User: The target is a DUF2116 family Zn-ribbon domain-containing protein from Bacteroidota.

Target sequence: MEKKTCLNCGAPVQGRADKKFCDDQCRNNYNYKQYADNSNFMRRINHRLKKNRNILESLIPSGEDMTKTPKDRLMREGFDFVYFTHTYETKKGAVYHFCYDYGYLALEGDWYLIVKRKES

Starting nanobody, numbered sequentially: QVQLVESGGGLVQPGGSLRLSCAASGITFDIYTVGWYRQAPGKQRELVARSPDDEFTYYADSVKGRFTISRDNDKSTVYLQMNSLKPEDTAVYYCNIDFFDSSSNTYQESWGQGTQVTVSS

The two are predicted to dock like this:
Amino acid sequence: MEKKTCLNCGAPVQGRADKKFCDDQCRNNYNYKQYADNSNFMRRINHRLKKNRNILESLIPSGEDMTKTPKDRLMREGFDFVYFTHTYETKKGAVYHFCYDYGYLALEGDWYLIVKRKES
Amino acid sequence: QVQLVESGGGLVQPGGSLRLSCAASGITFDIYTVGWYRQAPGKQRELVARSPDDEFTYYADSVKGRFTISRDNDKSTVYLQMNSLKPEDTAVYYCNIDFFDSSSNTYQESWGQGTQVTVSS
């Protein structure tokens, strides 16, 4: 016979087939862990977005508001092109990708334009 | 190669307006950054306005709200509209274009020779 176990602690659970937890304490711990796991996932994603933003910011020289950089420089800094918050398409069809307030646009020759969006 | 010729400078009274033009030739690419810089006597050249396209523009704090950069890509011409001019705006104004050179796989700059703007009562 297959033994059923508590979803929280793994101990054997006696009773009806639909019983999932030893007690209310195990159920509450399980629900808390599920919530914490979701929050950790979002924190990991936001960490990567923040890292990308900080790389873009660091590439713009002090006192400047834009720069051009080769793709290899972004790769060396650890930039992850999968993570961006949104895009902006210009009337001419250029598509900027943004990590919060800093953006990048692909140019010829594996170069990128890095910009800081003006605050309103 | 890319060549730039500025025009539209001159003498104007405080509060007046001027429109600078920069005619470009030799542009063979779709995206290029345009800019206007100025240099007053005894000072370093400073950024006035810069734009990678018509929708993203950056201005020095001293000119924000008074100056507007624009371009007409069909005519390969860059403009700087200068309103509410002040004596501290007196300088030689230079246009600048930053473009891709495929032979070197690098970005290159081209500068105009400059046009004098004098704001004096």

Nothing here is measured; all structures and binding outcomes are model predictions.

The first mutant changes the binder's D to L at position 98 and Y to F at 107. What happens?

Reply: In CDR3, D98 forms a salt bridge with target K68, and Y107 lies against target K68, L107 and W111. The mutant ranks lower, with no reliable placement. Leucine cannot pair with lysine's charge, a plausible cause. The starting design remains the template.

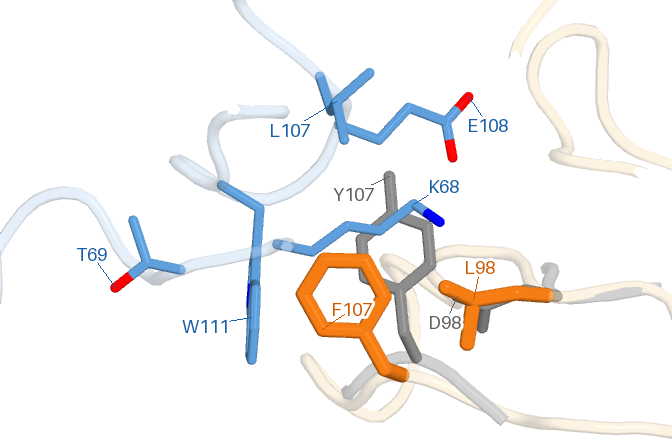
Binder positions 98 (D to L) and 107 (Y to F) near target K68, L107 and W111, with old side chains gray, new ones orange and target residues blue. Only one of the repeated predictions is pictured each time, with dashes for its possible hydrogen bonds; the discussion ignores those that don't recur across predictions.

User: What about T to I at position 33, E to D at 55 and F to Y at 100?

Reply: T33 in CDR1 hydrogen-bonds to target K68, E55 in CDR2 to target Y88 and the K91 backbone, and F100 touches target E108 and G109. This mutant ranks higher and becomes the template. I33 rests against target M66 and K68, while D55 and Y100 keep their predecessors' contacts. Greasy packing on methionine may help, though no mutation is isolated.

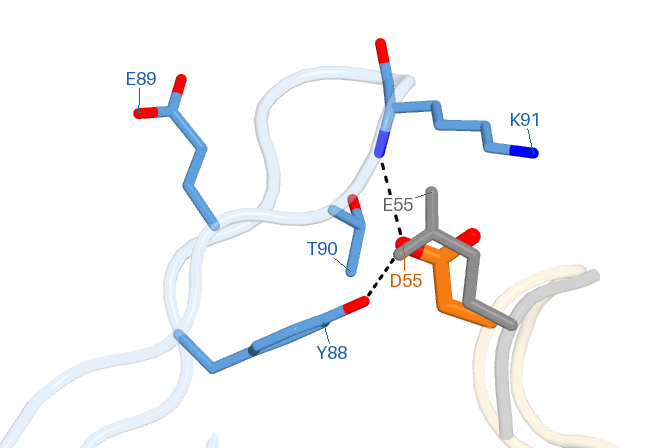
E to D at position 55, beside target Y88, T90 and K91.

User: And F to L at position 56, Y to D at 58, Y to R at 59 and T to I at 106?

Reply: F56 nestles among target Y88, Y96 and F98, and Y58 covers target D65, M66, K116 and K118. Y59 and T106 only graze the target. By the model, binding is less likely, and the pose is uncertain. Leucine may fill the aromatic patch poorly, and D58 could repel target D65.

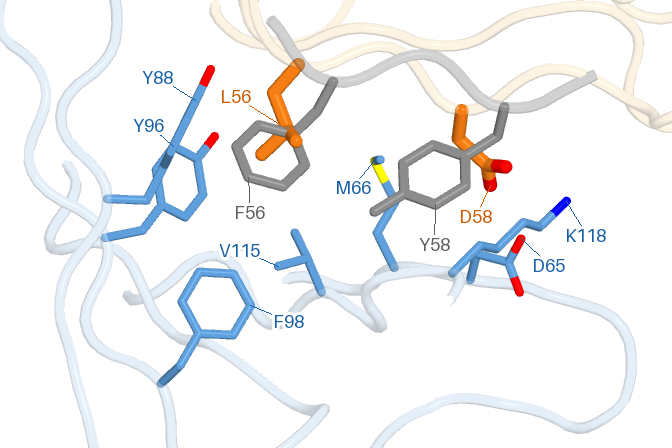
F to L at position 56 and Y to D at 58, near target D65, Y88, Y96 and F98.

User: Suppose we change R to H at position 50, P to V at 52 and Y to F at 107?

Reply: R50 pairs with target E64, P52 touches target M66 and L113, and Y107 leans on target K68, L107 and W111. The ranking is about level, so the template stays. H50 loses the salt bridge, while V52 and F107 preserve the packing. Position 107 apparently can spare its hydroxyl, which points to D98 in the first mutant.

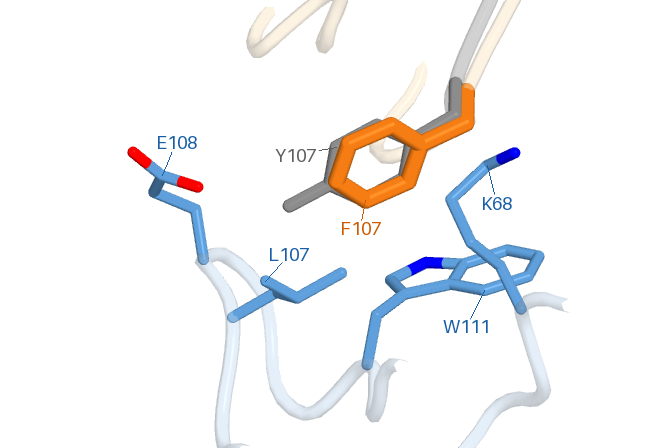
Y to F at position 107, against target K68, L107 and W111.

User: How about D to E at position 55, D to L at 98, N to D at 105 and Y to F at 107?

Reply: D55 bonds to target Y88 and K91, D98 and Y107 flank target K68, and N105 bonds to target G109 and W111. The mutant ranks far lower, without a dependable pose. The missing K68 salt bridge is again suspect, and D105 may add repulsion near target E108.

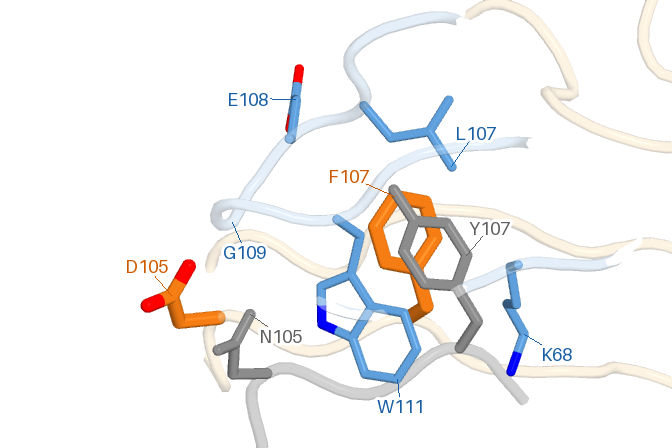
N to D at position 105 and Y to F at 107, near target E108, G109 and W111.

User: What do D to N at position 53 and Y to W at 100 do?

Reply: D53 hydrogen-bonds to target Y96, and Y100 meets target E108 and G109. Together the mutations make binding less likely, by the model. Both new residues keep those contacts, but binder N105 loses its bonds to target G109 and W111. Perhaps the bulkier tryptophan nudges CDR3 aside.

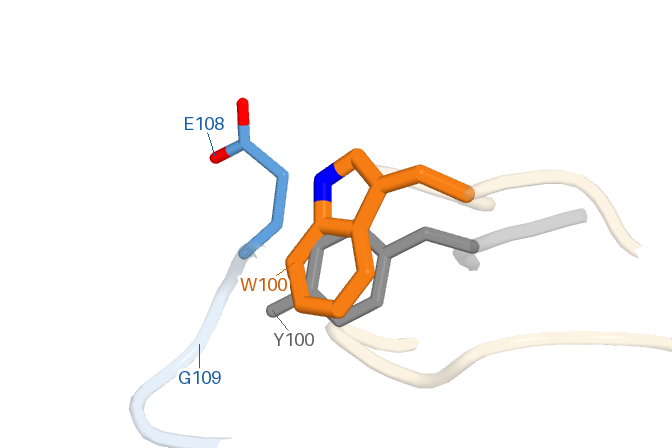
Y to W at position 100, beside target E108 and G109.

User: And D to Y at position 98 with Y to P at 100?

Reply: D98 offsets the charge of target K68, and Y100 sits on target E108 and G109. The ranking drops sharply, and the model cannot settle on a complex. Tyrosine forfeits the salt bridge, and proline may distort the loop.

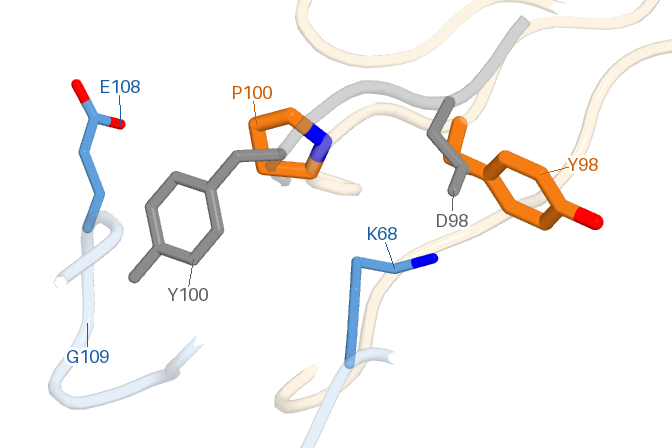
D to Y at position 98 and Y to P at 100, near target K68, E108 and G109.

User: Next is Y to F at position 32, F to Y at 56, Y to K at 59 and Y to I at 107.

Reply: Y32 hydrogen-bonds to target E108, F56 occupies the aromatic patch, Y59 brushes target K118, and Y107 adjoins target W111. This one ranks lower, its placement doubtful. Losing the flat ring at 107 might matter, but the cause is unresolved.

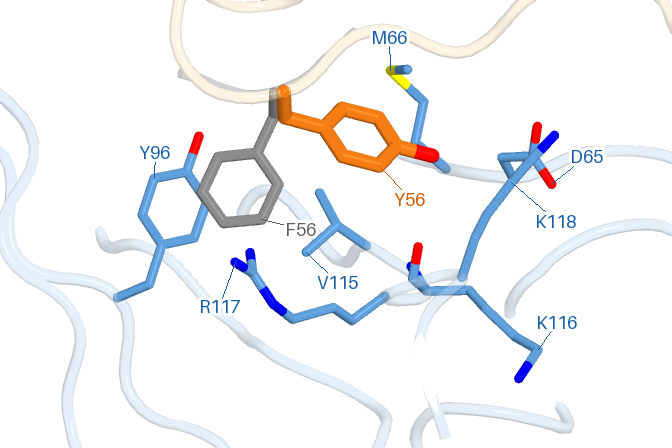
F to Y at position 56, near target Y96, V115 and K118.

User: What about S to R at position 51, D to R at 55 and Y to H at 58?

Reply: S51 has no lasting contact, D55 bonds to target Y88 and K91, and Y58 to the target's K116 backbone. The model finds binding much less likely and gives no trustworthy pose. Reversing the charge at 55, beside target K91, is a plausible culprit.

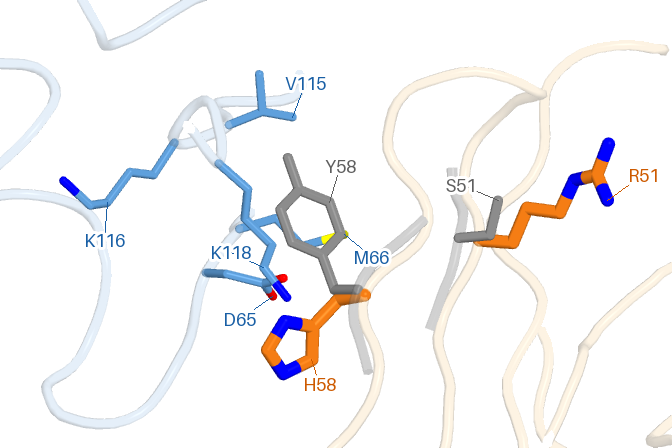
S to R at position 51 and Y to H at 58, with target D65, M66 and K116.

User: And F to Y at position 56, Y to R at 58 and Y to F at 107?

Reply: F56 contacts target Y88, Y96 and F98, Y58 spans target D65 to K118, and Y107 meets target L107 and W111. The mutant roughly ties with the template, which stays. Y56 extends to target V115, R117 and K118, R58 pairs with target D65, and F107 packs as before. Binder R50 loses its salt bridge, so gains and losses may cancel.

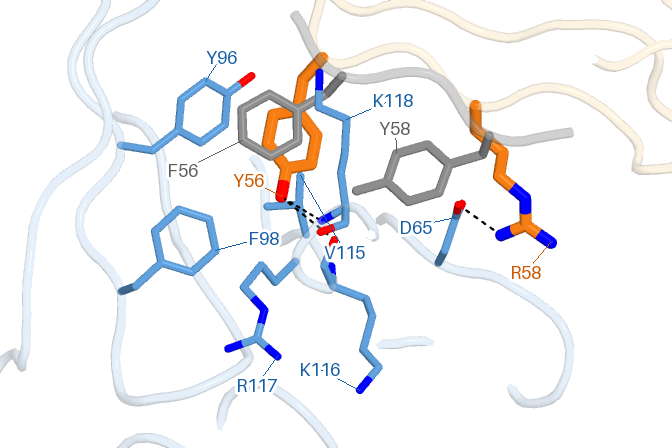
F to Y at position 56 and Y to R at 58, near target D65, Y96 and K118.

User: What of R to Y at position 50, F to G at 56, Y to R at 59 and Y to F at 107?

Reply: R50 pairs with target E64, F56 fills the aromatic patch, Y59 skims target K118, and Y107 borders target W111. The result ranks far lower, with no convincing arrangement. Glycine would leave the patch bare, probably the main cost.

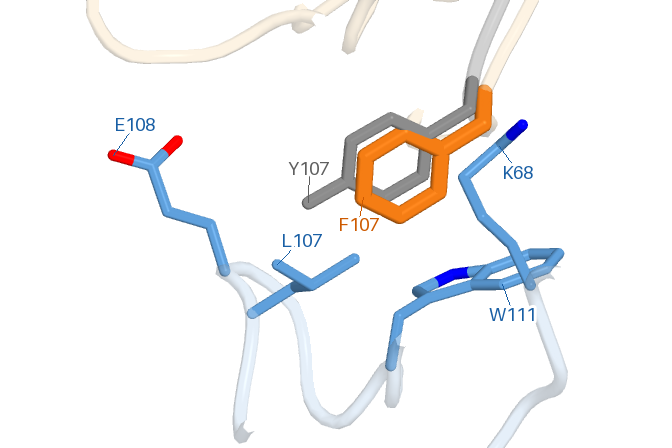
Y to F at position 107, near target K68, L107 and W111.

User: How about I to V at position 33, P to Y at 52 and Y to D at 100?

Reply: I33 and P52 share target M66, and Y100 touches target E108. Binding becomes far less likely by the model, and the pose is unreliable. Tyrosine may crowd M66, while aspartate could repel E108.

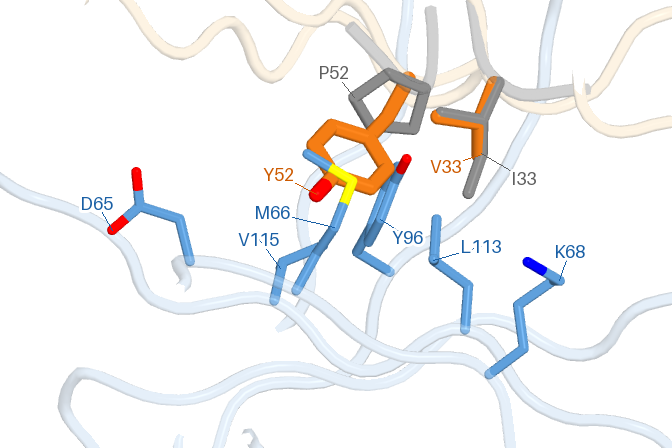
I to V at position 33 and P to Y at 52, around target M66 and L113.

User: And Y to I at position 32 with Y to V at 58?

Reply: Y32 bonds to target E108, and Y58 lies across target D65, M66, K116 and K118. The pair ranks higher and is carried forward. I32 just reaches target L107, V58 keeps only target D65, and binder F56 gains target V115. Several polar contacts vanish, so the contacts do not readily explain the improvement.

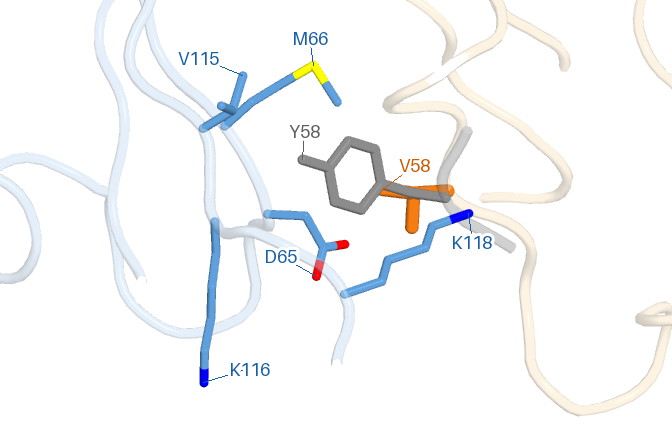
Y to V at position 58, near target D65, M66 and K116.

User: What do V to A at position 34 and S to R at 102 do?

Reply: Neither V34 nor S102 touches the target consistently. The ranking hardly moves, and the template stands. The new residues also stay clear, while small gains and losses elsewhere may balance.

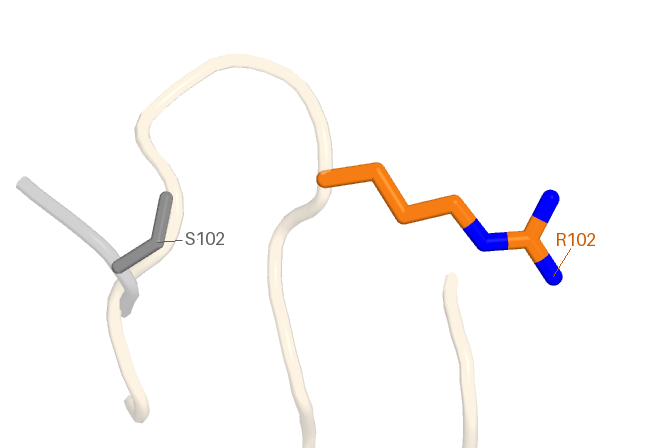
S to R at position 102, with no target residue close enough to draw.

User: Now take those two mutations plus F to Y at position 99 and E to N at 109.

Reply: Like V34 and S102, binder F99 and E109 make no stable target contact. This combination ranks higher and becomes the template. Only R102 reaches the target, brushing E108. Given the previous mutant, position 99 or 109 seems to contribute, perhaps by shaping CDR3; direct contacts do not explain it.

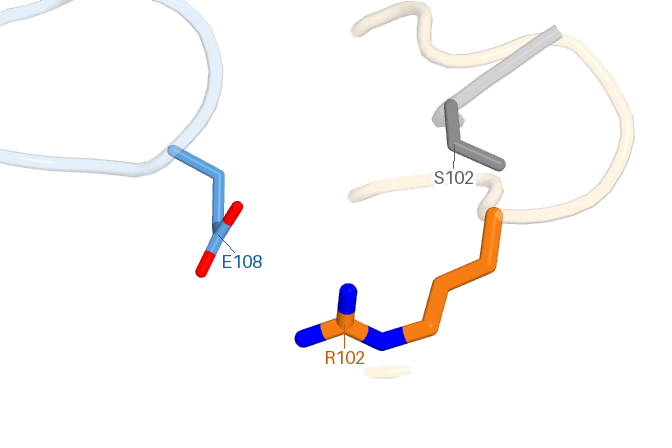
S to R at position 102, near target E108.

User: And F to Y at position 56 with Y to R at 100?

Reply: F56 touches target Y88, Y96, F98 and V115, and Y100 rests on target E108. The mutant ranks far lower. Y56 adds target R117 and K118, R100 touches E108 without a salt bridge, and binder D54 loses its bonds to target T90 and K91. Y56 appeared in an earlier tie, so suspicion leans toward R100, though the template differs.

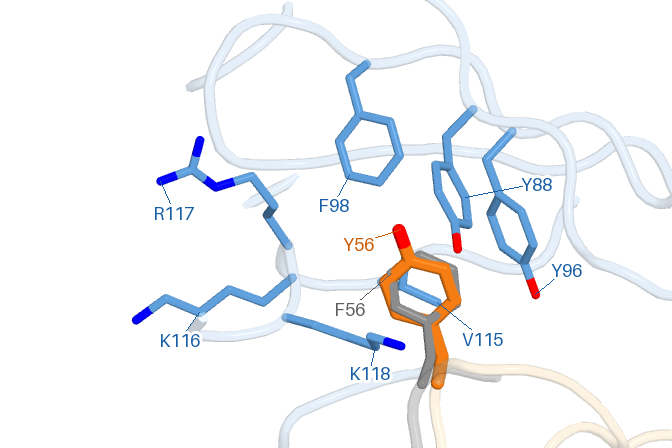
F to Y at position 56, among target Y88, Y96, F98 and V115.

User: Which design is best overall, and what does this target want?

Reply: The best is the current template, which ranks far above the start and has a confidently predicted interface. It carries I32, I33, A34, D55, V58, Y99, Y100, R102 and N109: QVQLVESGGGLVQPGGSLRLSCAASGITFDIIIAGWYRQAPGKQRELVARSPDDDFTVYADSVKGRFTISRDNDKSTVYLQMNSLKPEDTAVYYCNIDYYDRSSNTYQNSWGQGTQVTVSS

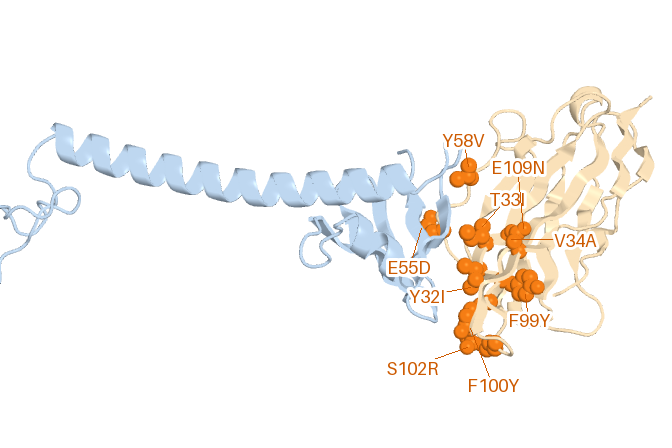
The final complex, target pale blue and binder pale orange, with mutated side chains as orange spheres.

The predictions favor an aromatic ring at binder position 56, against target Y88, Y96 and F98, and another at 107, against target K68, L107 and W111. Compact hydrophobic residues at 32, 33 and 52 suit target M66, L107 and L113, and valine suffices at 58. Binder D98 should keep its pairing with target K68, and the acidic run at 53 to 55 complements target Y88 and T90 to K92. Tyrosine is favored at 100, beside target E108, while the salt bridge from binder R50 to target E64 seems dispensable.

Since mutations come in groups, the cautions are inferences: avoid removing the acid at 98, shrinking 56, making 55 positive, crowding 52, or putting proline, tryptophan or a charge at 100.